Edits to a nanobody modelled against dynein light chain

The starting design was a 119-residue nanobody (VHH) placed against dynein light chain from Heterotrichida. All structures and effects on binding here are computed estimates, and none was measured.

Target: MSGVKLLVVDMEEQVQQYAIQSVTNAFESNRSERDIAANIKRDFDQKYDKVWNVVVGRDFGSHVVYQTKQYIFLSYNENTYILIWKSN

Starting design: QVQLVESGGGLVQAGGSLRLSCAASGITDLLLYMGWYRQAPGKERELVAGIMVGSGSTYYADSVKGRFTISRDNAKNTVYLQMNSLKPEDTAVYYCAATPPYRPTKRYWGQGTQVTVSS

Numbering is sequential along each chain and follows no antibody scheme. The binder lay across a target strand, with CDR1 Tyr33 and CDR3 Thr99 on the target's Val8, and CDR2 Tyr59 on its Leu6, Val9 and Gln16. The rest of CDR3 reached the target loop from Asp59 to His63 and the neighbouring strand residues Phe73 and Tyr81. At the edges, framework Glu44 and Lys65 formed salt bridges with the target's Lys5 and Glu13.

1. T99Y with T105F seemed to diminish predicted affinity. In CDR3, Thr99 had rested on the target's Val8, while Thr105 had hydrogen-bonded to its Asp59 and packed against Phe60, Phe73 and Tyr81. The mutant could not be placed reliably. Aromatic rings may have crowded sites that suited threonine, though neither edit was tested alone.

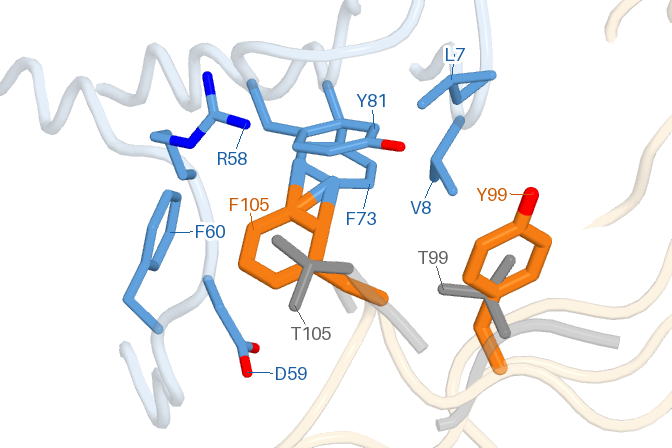
T105F and T99Y near the target's Val8, Asp59, Phe73 and Tyr81, with old side chains gray, new ones orange and target residues blue. Only one of the repeated predictions is pictured each time, with dashes for its possible hydrogen bonds; the discussion ignores those that don't recur across predictions.

2. The Y59R mutant's predicted affinity sank far below that of the running best. The binder's Tyr59 had covered the target's Leu6, Val9 and Gln16, and with arginine no dependable pose emerged. A flexible, charged side chain was probably a poor substitute for a flat ring on this largely nonpolar patch.

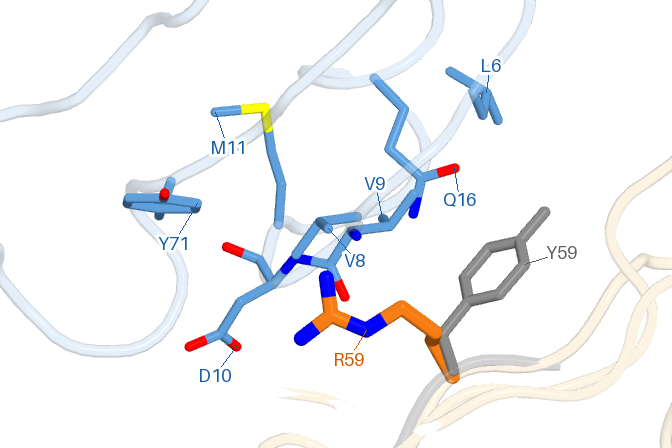
Y59R laid onto the earlier pose, near the target's Leu6, Val9 and Gln16.

3. Relative to the running best, Y33W with T105G made the modelled interaction weaker. The binder's Tyr33 had packed on the target's Val8, and Thr105 had bonded to its Asp59; the mutant's position was uncertain. Tryptophan adds bulk and glycine removes the bonding hydroxyl, so either could have been responsible.

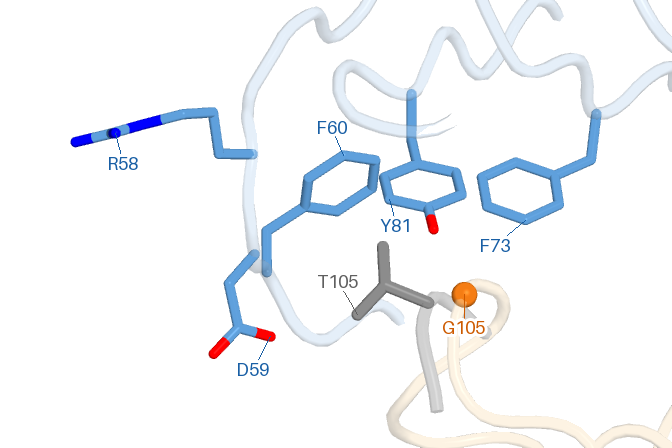
T105G beside the target's Asp59, Phe60, Phe73 and Tyr81.

4. Together, D29S, P101R and P104L were predicted to make the binder engage far better, and this mutant became the running best. In CDR3, Leu104 kept proline's contact with the target's Phe73 and also reached Leu83. Arg101 only grazed the target's Ser62 and His63, and CDR1 position 29 made no lasting contact before or after. The binder's backbone bonds from positions 101 and 102 to Ser62 were lost, as were framework contacts from Tyr37 to the target's Leu7 and Leu47 to its Leu6. Fuller hydrophobic packing was a plausible benefit, but no edit could be credited individually.

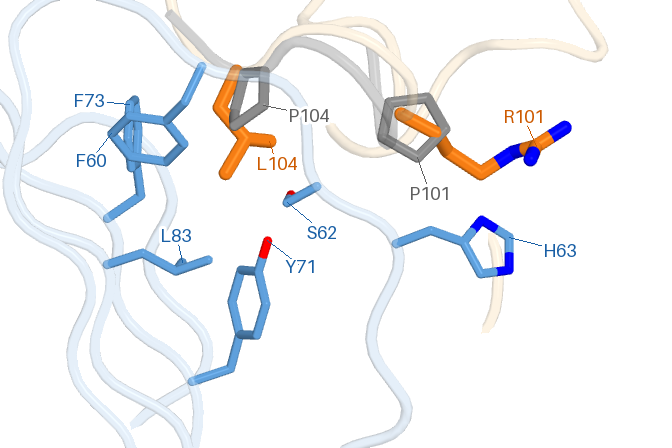
P104L and P101R with the target's Ser62, His63, Phe73 and Leu83.

5. With L32K, Y59D and R101K in place, predicted binding was much weaker than for the running best. No convincing pose remained. The exchange at 101 was conservative, but the other edits put charges where the binder's Leu32 had met the target's Tyr71 and its Tyr59 had covered Leu6 and Val9. Burying those charges would probably be costly.

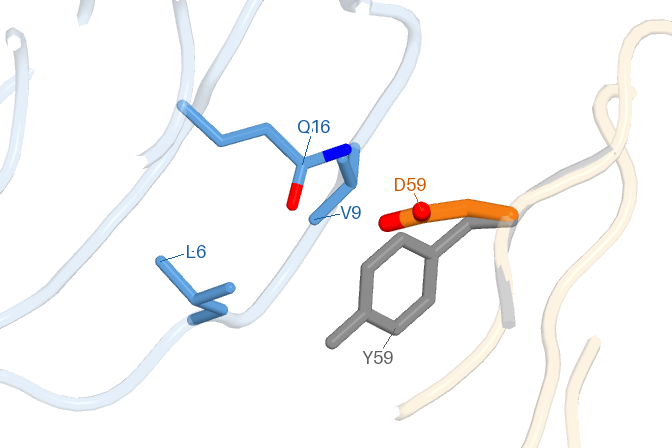
Y59D laid onto the earlier pose, beside the target's Leu6, Val9 and Gln16.

6. When the binder took on Y33M, R103K and L104V, its expected engagement was greatly impaired. Met33 still touched the target's Val8 but lacked the hydrogen bond that Tyr33 now made to the Val9 backbone. Lys103 preserved the salt bridge with the target's Asp59. Val104 kept Phe73 but exchanged Leu83 for Phe60. Losing the ring at 33 or the reach at 104 might have explained the drop.

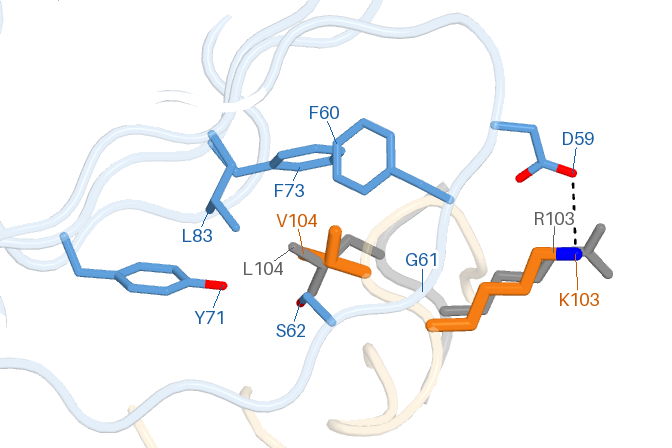
L104V and R103K with the target's Asp59, Phe60, Phe73 and Leu83.

7. Y59M appeared to lower predicted affinity. Methionine held on to the target's Val9 but gave up Leu6 and Gln16. The binder's Tyr33 also lost its bond to Val9, and Lys65 its salt bridge with the target's Glu13. Nonpolar character alone seemed insufficient here, perhaps because the patch needed a broad ring.

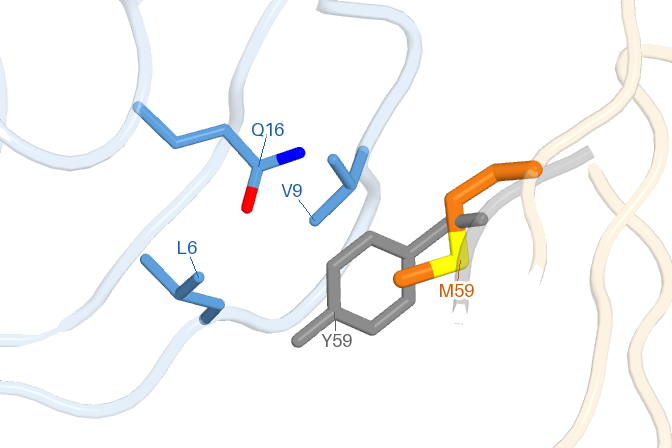
Y59M beside the target's Leu6, Val9 and Gln16.

8. The computed affinity of the mutant carrying Y59K and T105P fell well below that of the running best. Its placement was unresolved. Lysine removed the ring over the target's Leu6 and Val9, while proline could not supply threonine's hydrogen bond to its Asp59 and may have constrained CDR3. Their separate costs were unknown.

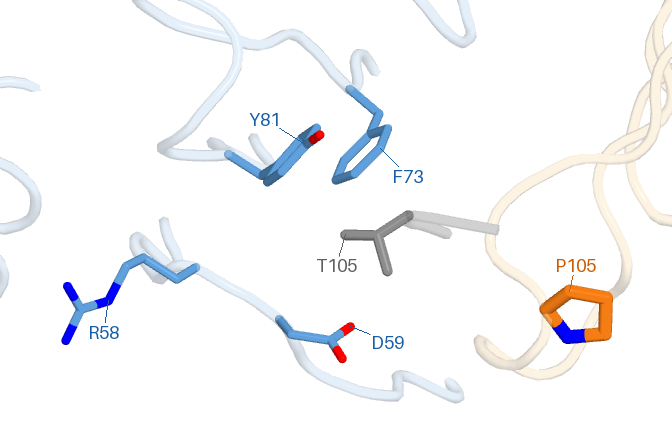
T105P laid onto the earlier pose, near the target's Asp59, Phe73 and Tyr81.

9. Compared with the running best, Y33D with R101K made the predicted interaction far weaker. The binder moved to a different pose. Asp33 left the target's Val8 and Val9 for a salt bridge with Lys47, and Lys101 left Ser62 and His63 for Gln21 and Asn25. A carboxylate probably suited the valine surface poorly, although its effect was not isolated.

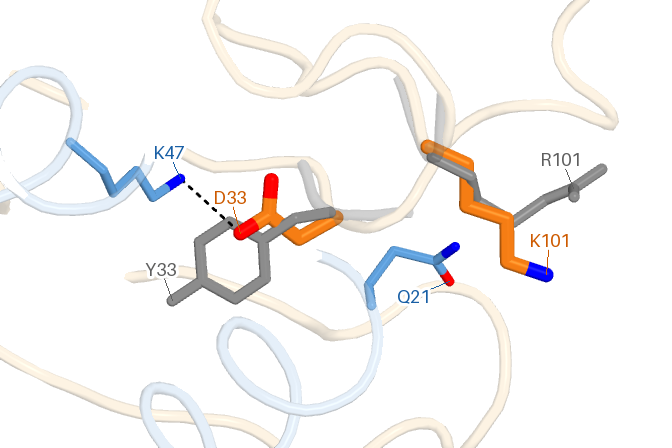
Y33D and R101K with the target's Gln21 and Lys47, the old binder laid onto the new pose.

10. L104Q made the binder a poorer partner in the model. Gln104 kept the target's Phe73 and added hydrogen bonds to Ser62, Tyr71 and the Phe60 backbone, but lost Leu83. Polar groups must shed water to bond at an interface, and the new bonds apparently did not make up for leucine's hydrophobic fit.

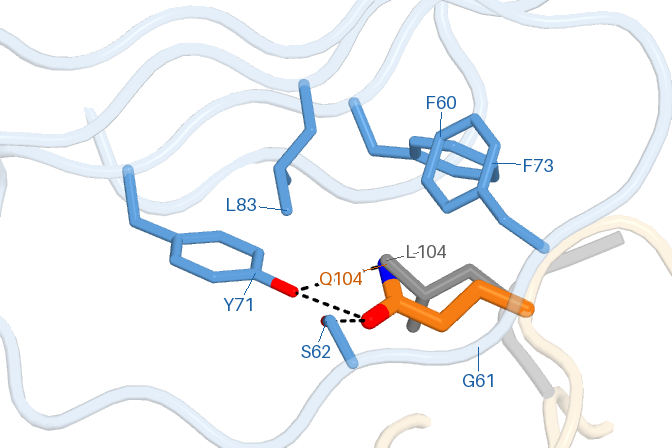
L104Q among the target's Phe60, Ser62, Tyr71, Phe73 and Leu83.

11. With L31I and K106R, modelled binding was stronger, and both edits were carried forward. Neither CDR1 position 31 nor CDR3 position 106 touched the target consistently before or after. However, the binder's Tyr102 regained its backbone bond with the target's Ser62 and packed on His63, and Arg103 bonded to the Phe60 backbone. An indirect adjustment of the loops was a possible cause.

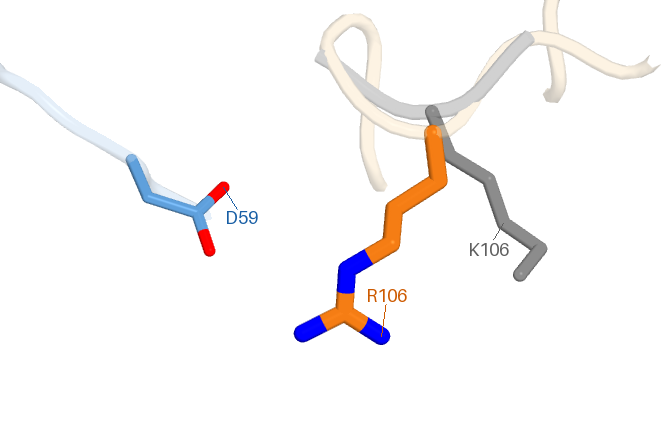
K106R shown with the target's Asp59.

12. Adding S55Y was predicted to impair engagement. In CDR2, Ser55 had only brushed the target's Asp10, whereas tyrosine packed on Thr68. Meanwhile the binder's Tyr102 lost the target's His63, and Arg103 its bond to Phe60. The larger side chain may have shifted the binder at the expense of CDR3.

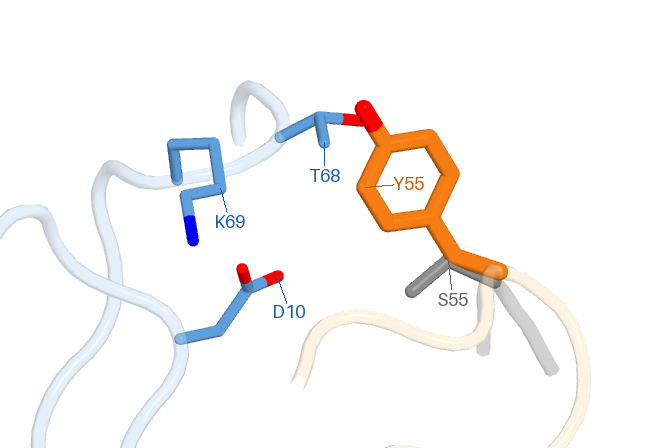
S55Y near the target's Asp10, Thr68 and Lys69.

13. L30I with Y33F seemed to leave predicted affinity intact, and the running best was unchanged. Binder position 30 stayed free of steady contact. Phe33 packed on the target's Val8 but lost the packing and hydrogen bond with Val9, while framework Tyr37 regained its bond to the target's Leu7. This suggested that the ring at 33 mattered more than its hydroxyl.

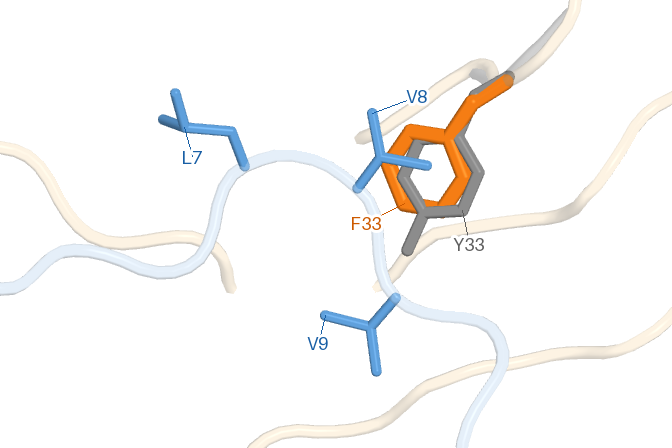
Y33F beside the target's Leu7, Val8 and Val9.

14. The R103H mutant's predicted affinity stayed about level with the running best, and the edit was not retained. Histidine replaced the salt bridge to the target's Asp59 with a hydrogen bond, kept the packing and backbone bond with Phe60, and added Gly61. A full positive charge therefore appeared dispensable at this CDR3 position.

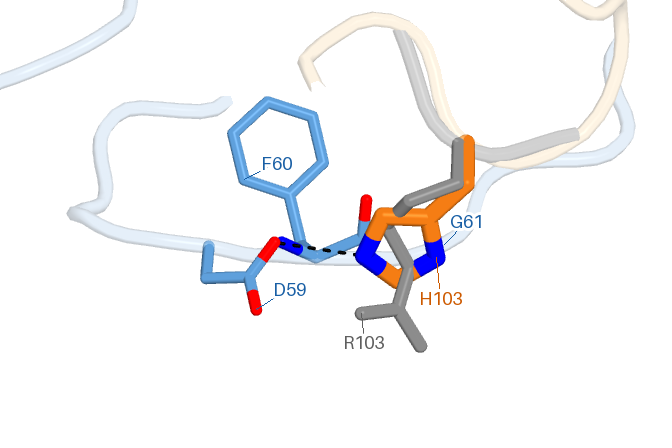
R103H against the target's Asp59, Phe60 and Gly61.

15. Relative to the running best, L32F, Y102H and T105G greatly weakened the computed interaction. Phe32 kept the target's Tyr71 and added Val8. His102 bonded to the Gly61 backbone instead of Ser62 and lost His63. Gly105 lost the bond to the target's Asp59 and scarcely reached Phe73 and Tyr81. A looser CDR3 grip was a plausible explanation, though the edits could not be separated.

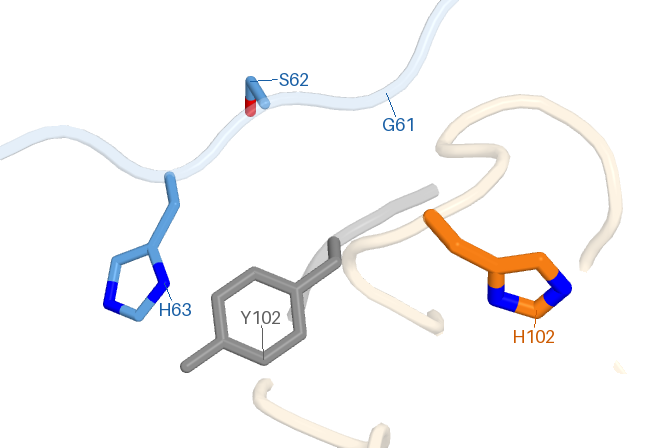
Y102H beside the target's Gly61, Ser62 and His63.

16. P100N was predicted to make the binder hold the target better, and it was kept. Neither residue at this CDR3 position made sustained contact. The binder's Arg103 even lost its bond to the target's Phe60, and Thr105 its packing on Phe73, so the contacts did not explain the gain.

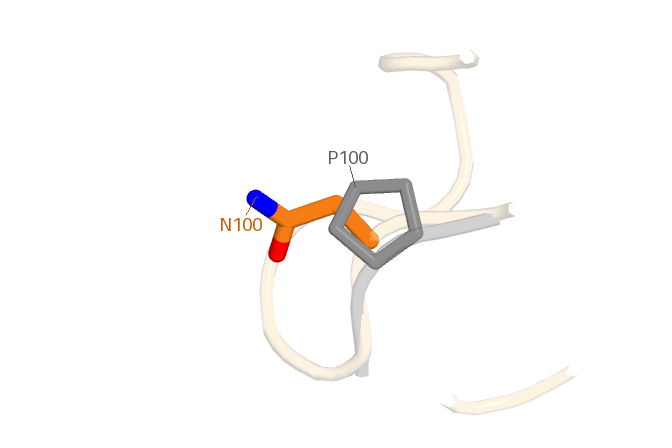
P100N, with no target residue close enough to be drawn.

The best design overall carried D29S, L31I, P100N, P101R, P104L and K106R. Its interface was modelled with confidence, and its predicted binding was far better than at the start.

Final design: QVQLVESGGGLVQAGGSLRLSCAASGITSLILYMGWYRQAPGKERELVAGIMVGSGSTYYADSVKGRFTISRDNAKNTVYLQMNSLKPEDTAVYYCAATNRYRLTRRYWGQGTQVTVSS

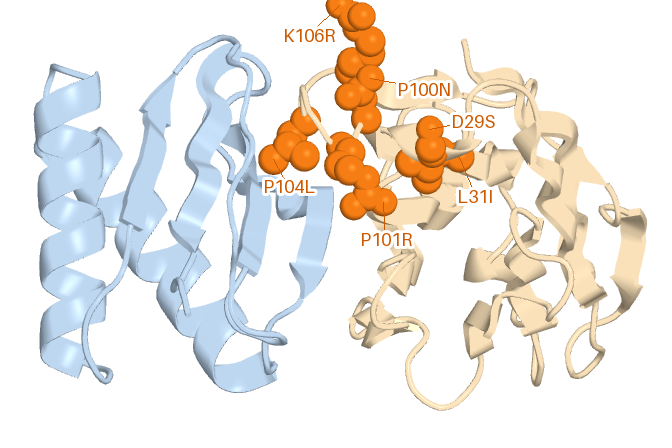
The whole final complex, with the target pale blue, the binder pale orange and side chains that differ from the start as orange spheres.

The predictions favored a binder that covered the target's nonpolar strand surfaces while CDR3 held the Asp59 to His63 loop. The clearest preferences were for binder Tyr59 over the target's Leu6, Val9 and Gln16, and for Leu104 against its Phe73 and Leu83. Tyrosine or phenylalanine suited binder position 33 over Val8, and arginine or histidine suited 103 beside the target's Asp59. Every mutant that replaced the small, hydrogen-bonding Thr105 fared worse, though always alongside other edits. The binder's Leu32, Thr99 and Tyr102 also remained in the interface, on similarly indirect evidence.

The predictions argued against charge at binder position 59 and probably at 32 and 33, against polar glutamine at 104, and against a bulky ring at 55. Added hydrogen bonds did not guarantee a predicted gain, whereas some edits to loop residues outside the contact surface brought one.